# A helical minibinder against an actinomycete EVE domain protein

A methionine at the very start of the chain marks this site on the target, an EVE domain-containing protein from Actinomycetes. Its flexible, nonpolar side chain shares the surface with acidic residues, several arginines and exposed backbone.

Target sequence: MESYLLVVGDREALGWILTERRTAFPSAGRSEVAALRPGDELFLYTTRGCFKNPTRDRGRIIGIATAAGPVTPLDEPARFGDRTFPVGCRLDLGDVAPFGRGLELAPLVPRLSAFDGAGDAWSIRLRRPLVHLPDADADRIRARLDDVTGPGNLGEYTRWYAASSTR

Starting binder: DREALRRRDLRALRRLLRVILSLRDTPDAERKEEAFREAIVALAALNNSADFTEEDRALLRRAYRLARRAYYEVRRAAQ

Predicted complex (target, then binder):
């Protein structure tokens, strides 16, 4: 049973994830995606550009989701921007931090072995949908998330999905 | 009706917590690891319980954290 950062760079995609309680991937071919199993932990990471304000925003871990099943083809592929996401899995969502109050990743990087040897180029390791987290890193992040997450915050992240895809 | 569903889910949560605590005494590391995995999956599904109170959710978070930490300890010891 493994832990990953789930890298989300698009606020519409984030809104879909949190509303539909699932995630999607552009391909099942990546090893981390192919290895996902029920009980695997996905730390929801919103990139600096996720909310279209990259000069003022920070990359943040906002909460934890747990894979509820394997990655399988979606009945209807998810689309965000020009990208199509044909495979995905159900998620059981934990609470999330209030908008803008998630854990900043950058200050944590020196203490995370997932980024050992990366130096100032650590953000390049986030250019993938899933980033594996060693157990000690996951435990450290989980403990800090317990201090900032709570009920009632999901709606703060879904306005861009609900407004653009209401049917 | 909703209070009955909440009590059912709360009983499931308390049962899972008892299982987690009792598994620490189980000698077989592979059996322990699988049992903790199953407990974590069941705890995560209780995040969908619509009628949990703030206190119930706090207990769920603590149980999940305890189970996950115990799973990592077993896995680390087996390496």
């Amino acid at each position: 049973m493994e832990s990953y950062l789930l890298v989300v760079g698009d606020r519409e995609a984030l809104g879909w994830i949190l509303t539909e309680r699932r995630t999607a991937f552009p391909s099942a071919g990546r090893s981390e995606v192919a290895a996902l199993r029920p009980g695997d932990e996905l730390f929801l990471y919103t990139t600096r550009g996720c909310f279209k304000n990259p000069t003022r925003d920070r990359g943040r871990i906002i909460g934890i989701a747990t894979a509820a099943g394997p990655v399988t083809p979606l009945d209807e592929p998810a689309r965000f921007g020009d990208r199509t996401f044909p495979v995905g899995c159900r998620l059981d969502l934990g609470d999330v931090a209030p908008f803008g109050r998630g854990l900043e990743l950058a200050p944590l990087v020196p203490r995370l072995s997932a980024f050992d040897g990366a130096g100032d180029a650590w953000s390049i390791r986030l250019r993938r949908p899933l980033v594996h987290l060693p157990d000690a890193d996951a435990d450290r992040i989980r403990a800090r998330l317990d201090d900032v997450t709570g009920p009632g915050n999901l709606g703060e992240y879904t306005r861009w999905y609900a407004a653009s895809s209401t049917r | 009706d909703r209070e009955a569903l909440r009590r059912r889910d709360l009983r499931a949560l308390r049962r899972l917590l008892r299982v987690i605590l009792s598994l620490r005494d189980t000698p077989d590391a592979e059996r322990k690891e699988e049992a903790f995995r199953e407990a974590i999956v069941a705890l995560a599904a209780l995040n969908n319980s619509a009628d949990f109170t703030e206190e119930d959710r706090a207990l769920l978070r603590r149980a999940y954290r305890l189970a996950r930490r115990a799973y990592y300890e077993v896995r680390r010891a087996a390496q």

The structures and outcomes described here were all computed by a predictive model, not measured, and real binding may differ.

The 79-residue binder met the target with its second and third helices. Binder residues Arg37, Ile40, Arg68, Tyr71 and Arg75 gathered around target Met1, while binder Ala44 and Asn47 rested against target Thr66 and Leu93, respectively. Each mutant was made from the best design so far and compared with it.

## 1. Lysine in place of Glu54, alanine in place of Arg68

Lysine in place of Glu54 and alanine in place of Arg68 were assessed together, and the predicted verdict was a large loss. Binder Glu54 had only rested against target Pro151. Binder Arg68 had lain against target Met1, formed a salt bridge with Glu41, and hydrogen-bonded to Ser3 and the backbone of Glu2 and Gly39.

The mutant could not be placed reliably on the target and was dropped. Alanine's methyl group cannot supply those polar bonds, making it the likelier cause, but the mutations were not separated.

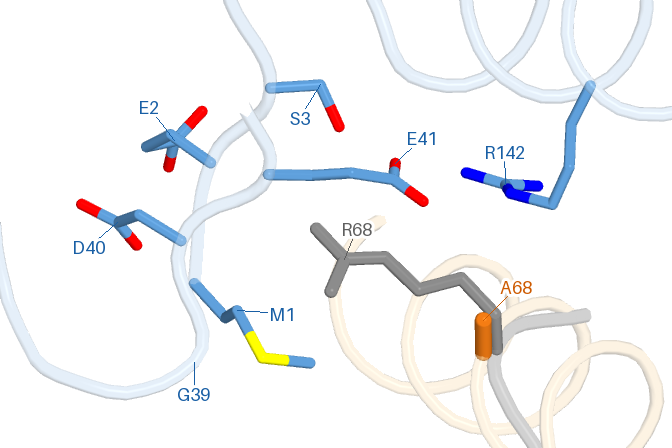
Alanine (new side chain, orange) in place of Arg68 (old, gray), overlaid on the earlier pose, with target residues in blue, including Met1, Ser3 and Glu41. Here and below, any dashes link polar atoms that lie close in one sampled model; only those that persist from model to model count as bonds in the text.

## 2. Phenylalanine in place of Arg61

With phenylalanine in place of Arg61, predicted binding was far weaker than for the best design so far. This third-helix arginine had formed a salt bridge with target Asp95. An uncharged ring is a poor partner for a carboxylate, which may be why no dependable binding mode emerged. Arginine stayed.

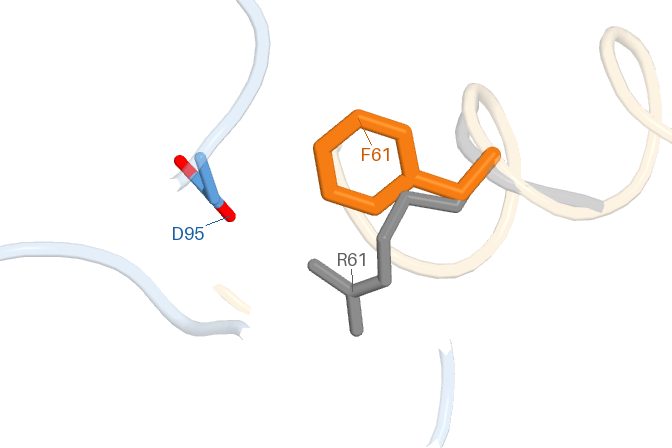
Phenylalanine in place of Arg61, overlaid on the earlier pose beside target Asp95.

## 3. Glutamine in place of Tyr71

The binder received glutamine in place of Tyr71, and a severe impairment of predicted binding followed. From the third helix, the tyrosine had both pressed against target Met1 and hydrogen-bonded to its backbone. Glutamine can form hydrogen bonds too, but probably could not replace the broad aromatic face that suits methionine. The mutant's placement was uncertain, and tyrosine was kept.

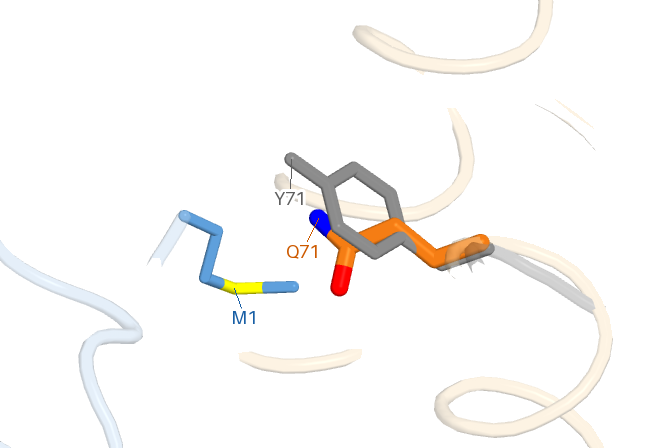
Glutamine in place of Tyr71, overlaid on the earlier pose beside target Met1.

## 4. Lysine in place of Tyr64

The expected consequence of lysine in place of Tyr64 was stronger binding. The third-helix tyrosine had leaned on target Glu41 and hydrogen-bonded to it, whereas the lysine found no lasting partner.

Elsewhere, binder Glu34 gained a salt bridge with target Arg37, and the binder's own Arg37 settled against that same residue despite their like charges. Binder Asn48, Glu54 and Arg61 lost their respective contacts with target Asp92, Pro151 and Asp95. The gain may reflect this redistribution, since no contact of the lysine explains it. Lys64 was carried forward.

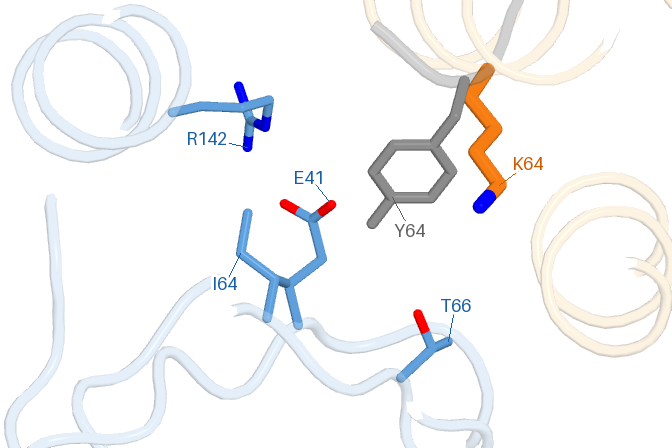
Lysine in place of Tyr64, with target Glu41, Ile64, Thr66 and Arg142.

## 5. Proline in place of Glu54

Proline in place of Glu54 drew a neutral verdict for predicted binding. This third-helix position no longer engaged the target, and proline did not change that, although binder Arg37 stopped packing against target Pro38. Proline often disturbs helices but seemed tolerated here. It was not adopted.

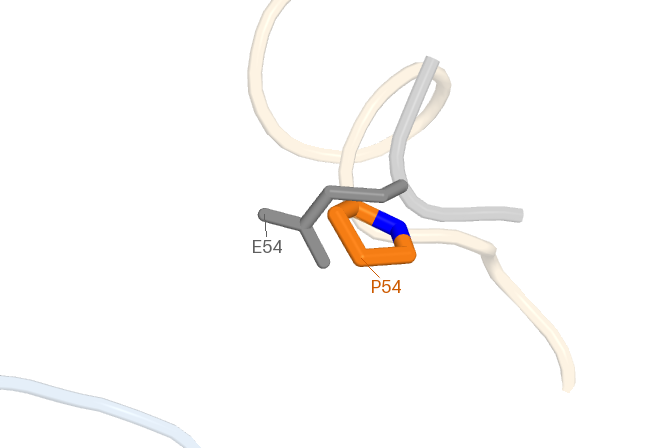
Proline in place of Glu54, with no target residue near enough to show.

## 6. Asparagine in place of Arg37

Modelled binding with asparagine in place of binder Arg37 appeared far weaker than for the best design so far. Reaching from the second helix, the arginine had lain against target Arg37 and Pro38, hydrogen-bonded to the Pro38 backbone and paired with Asp40. Asparagine, short and neutral, presumably lacked the reach and charge to hold this stretch. No reliable complex was obtained, and the mutant was discarded.

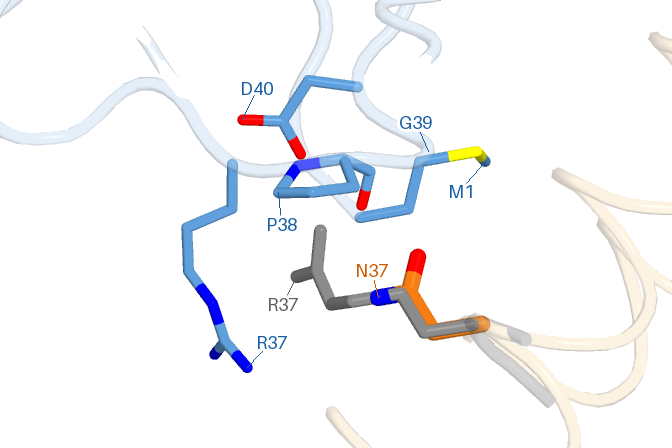
Asparagine in place of binder Arg37, overlaid on the earlier pose near target Arg37, Pro38 and Asp40.

## 7. Tyrosines in place of Arg37 and Asn47

The binder was given tyrosine in place of both Arg37 and Asn47, and predicted binding was greatly impaired. On the second helix, Arg37 had paired with target Asp40, while Asn47 had touched target Leu93 and hydrogen-bonded to its backbone. The mutant had no trustworthy placement and was set aside. Lost charge at one position or added bulk at the other could have been responsible.

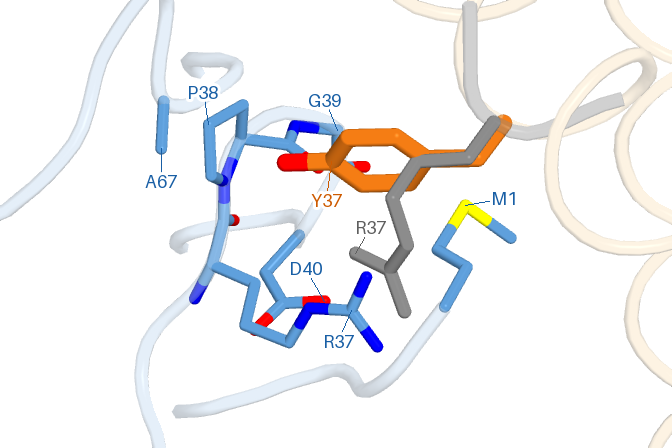
Tyrosine in place of binder Arg37, overlaid on the earlier pose near target Arg37, Pro38, Asp40 and Ala67.

## 8. Arginine in place of Tyr72

Arginine in place of Tyr72 resulted in stronger predicted binding. The third-helix tyrosine had rested against target Met1 and Asp135. Arginine gave up the methionine contact, stayed against Asp135, and formed salt bridges with both Asp135 and Asp139. Its broad, positively charged tip suits neighboring carboxylates, and that attraction apparently outweighed any repulsion from target Arg142 nearby. Arg72 was carried forward.

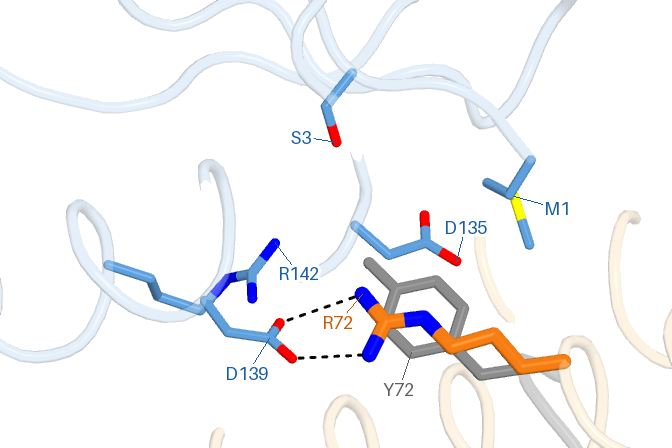
Arginine in place of Tyr72, with target Met1, Asp135, Asp139 and Arg142.

## 9. Tyrosine in place of Phe36, arginine in place of Leu59

Tyrosine in place of Phe36 and arginine in place of Leu59 were evaluated together, and the computed verdict was a gain. These positions, on the second and third helices respectively, made no persistent contact with the target before or after. The contacts therefore do not explain the result, and neither mutation can be credited alone. Both were carried forward.

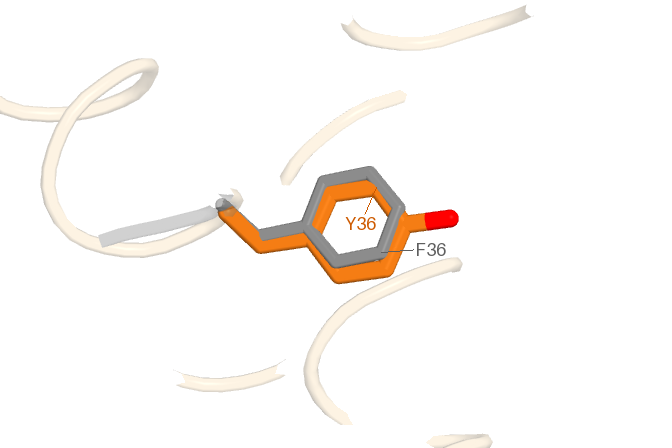
Tyrosine in place of Phe36, with no target residue close enough to draw.

## 10. Leucine in place of Ala45, tryptophan in place of Tyr71

With leucine in place of Ala45 and tryptophan in place of Tyr71, predicted binding was weaker than for the best design so far. Leucine lost the second-helix alanine's marginal contact with target Asp92. Tryptophan still lay against target Met1 but lacked the tyrosine's bond to its backbone.

The binder also shifted: its Ala44 and Asn47 left target Thr66 and Leu93 for Asp92, and its Glu33 bonded to the target Met1 backbone. The missing tyrosine hydroxyl may have mattered, though the leucine could have contributed. Neither mutation was kept.

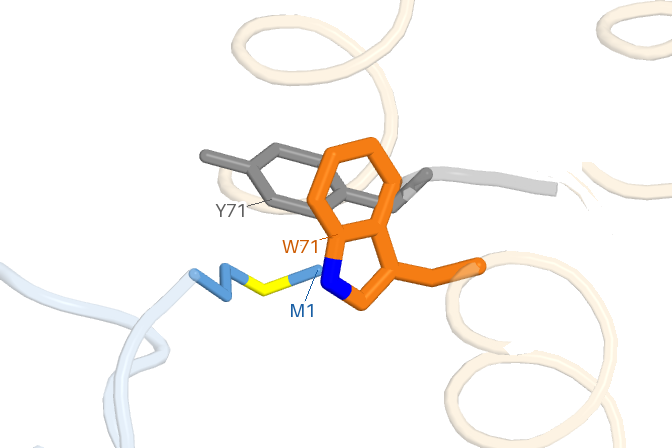
Tryptophan in place of Tyr71, beside target Met1.

## 11. Glutamate in place of Arg18

The binder took glutamate in place of Arg18, with no net effect on expected binding. Neither side chain engaged the target from this first-helix position, which probably explains why reversing the charge mattered little. Arg18 remained.

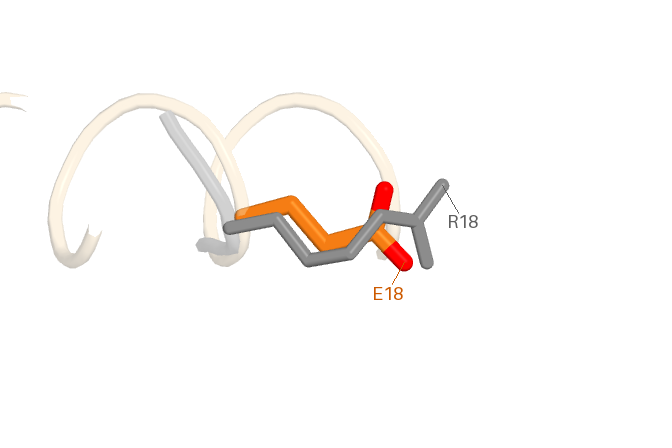
Glutamate in place of Arg18, with no target residue in range.

## 12. Arginine in place of Glu34, lysine in place of Arg72

The predicted consequence of arginine in place of Glu34 and lysine in place of Arg72 was weakened binding. The charge reversal on the second helix removed the salt bridge to target Arg37 and made no replacement contact. Binder Lys72, by contrast, kept the bridges to target Asp135 and Asp139. This points toward position 34, although neither mutation was tested alone. Both were dropped.

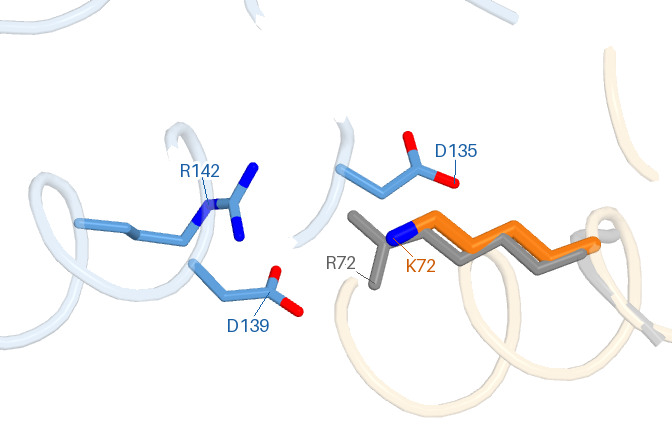
Lysine in place of Arg72, with target Asp135, Asp139 and Arg142.

## 13. Tyrosine in place of Arg37

Tyrosine in place of binder Arg37 was assessed alone, and the predicted verdict was a large loss. The arginine had held target Asp40 and the Pro38 backbone, and the mutant found no convincing binding mode. This mutation was thus damaging even without the change at Asn47 that accompanied it in mutant 7. Since a small amide and a large ring both failed, positive charge with long reach was probably needed. Arginine stayed.

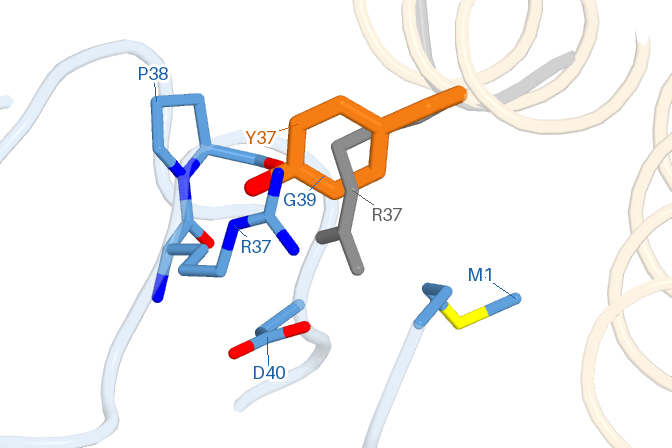
Tyrosine in place of binder Arg37, overlaid on the earlier pose near target Met1, Arg37, Pro38 and Asp40.

## 14. Arginine in place of Ala45

With arginine in place of Ala45, computed binding seemed level with the best design so far. Like alanine, arginine only grazed target Asp92 from the second helix, forming no salt bridge despite their opposite charges. It was not retained.

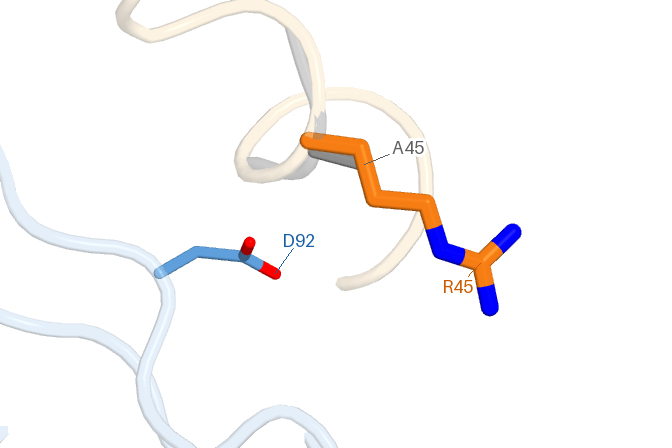
Arginine in place of Ala45, beside target Asp92.

## 15. Glutamine in place of Ala45

The binder received glutamine in place of Ala45, and essentially no change in predicted binding followed. Glutamine also merely brushed target Asp92, suggesting a peripheral position with room for longer side chains but little to reward them. Alanine was kept.

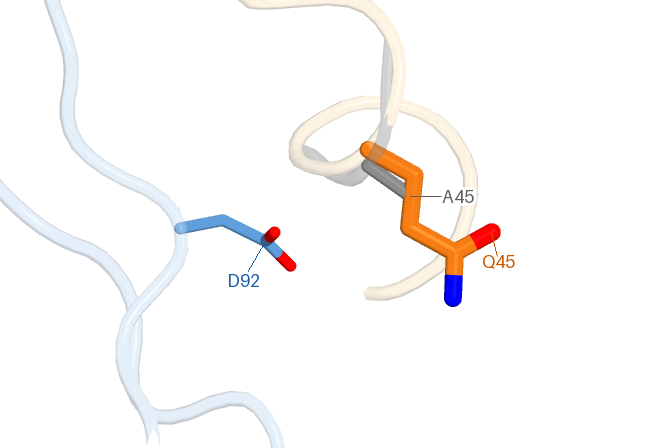
Glutamine in place of Ala45, beside target Asp92.

## 16. Histidine in place of Arg75

Histidine in place of Arg75 resulted in greatly weakened binding in the model. Near the end of the third helix, arginine had formed salt bridges with target Glu2 and Asp135 and hydrogen-bonded to the Met1 backbone. Histidine sustained no contact, probably because it is shorter and mostly uncharged at neutral pH. The mutation was discarded.

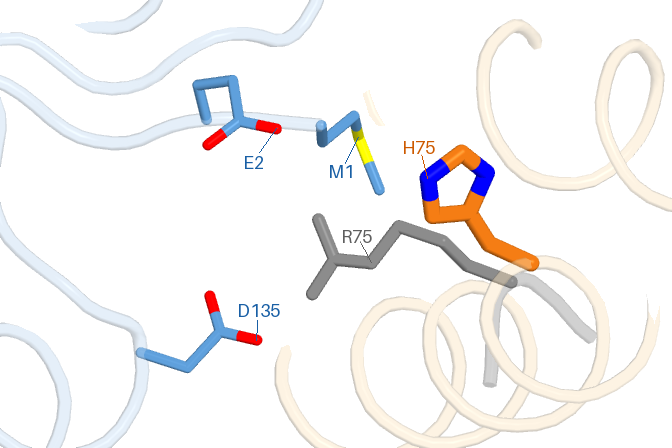
Histidine in place of Arg75, with target Met1, Glu2 and Asp135.

## The resulting design and the target's preferences

The best design overall was mutant 9, carrying Tyr36, Arg59, Lys64 and Arg72. It was predicted to bind far better than the starting binder, and its interface was modelled with confidence.

Final binder: DREALRRRDLRALRRLLRVILSLRDTPDAERKEEAYREAIVALAALNNSADFTEEDRARLRRAKRLARRAYREVRRAAQ

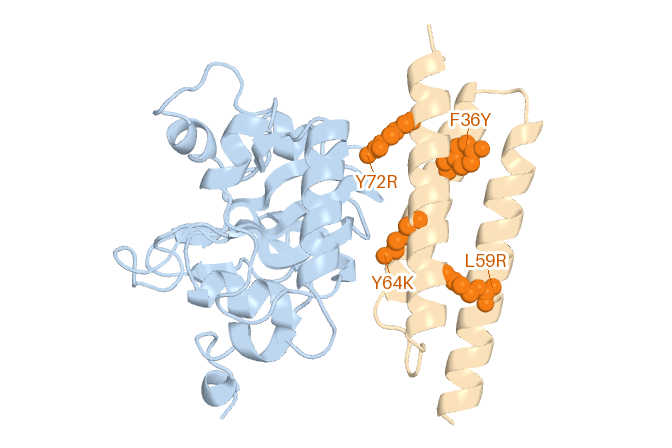
The whole final complex, with the target in pale blue, the binder in pale orange and the side chains that differ from the start as orange spheres.

The predictions favored a binder that surrounds target Met1 and reaches the nearby carboxylates with long, positive side chains. Binder Arg37 served target Asp40 and the Pro38 backbone, binder Arg75 spanned target Glu2 and Asp135, and binder Arg72 paired with target Asp135 and Asp139. At position 71, tyrosine offered target Met1 both a ring and a hydrogen bond. Binder Arg68 beside that methionine, acidic Glu34 opposite target Arg37, and Asn47 at target Leu93 also seemed worth keeping, though each was changed only in a double mutant. Binder Ile40, Val41 and Ala44 supplied nonpolar contacts but were never varied.

Lysine was preferred to tyrosine at position 64, and Tyr36 and Arg59 were favored as a pair, all without lasting contacts of their own. Single mutations at positions 18, 45 and 54 offered no advantage. The changes the predictions most clearly disfavored were asparagine or tyrosine at 37, glutamine at 71, histidine at 75 and, at least in the starting binder, phenylalanine at 61.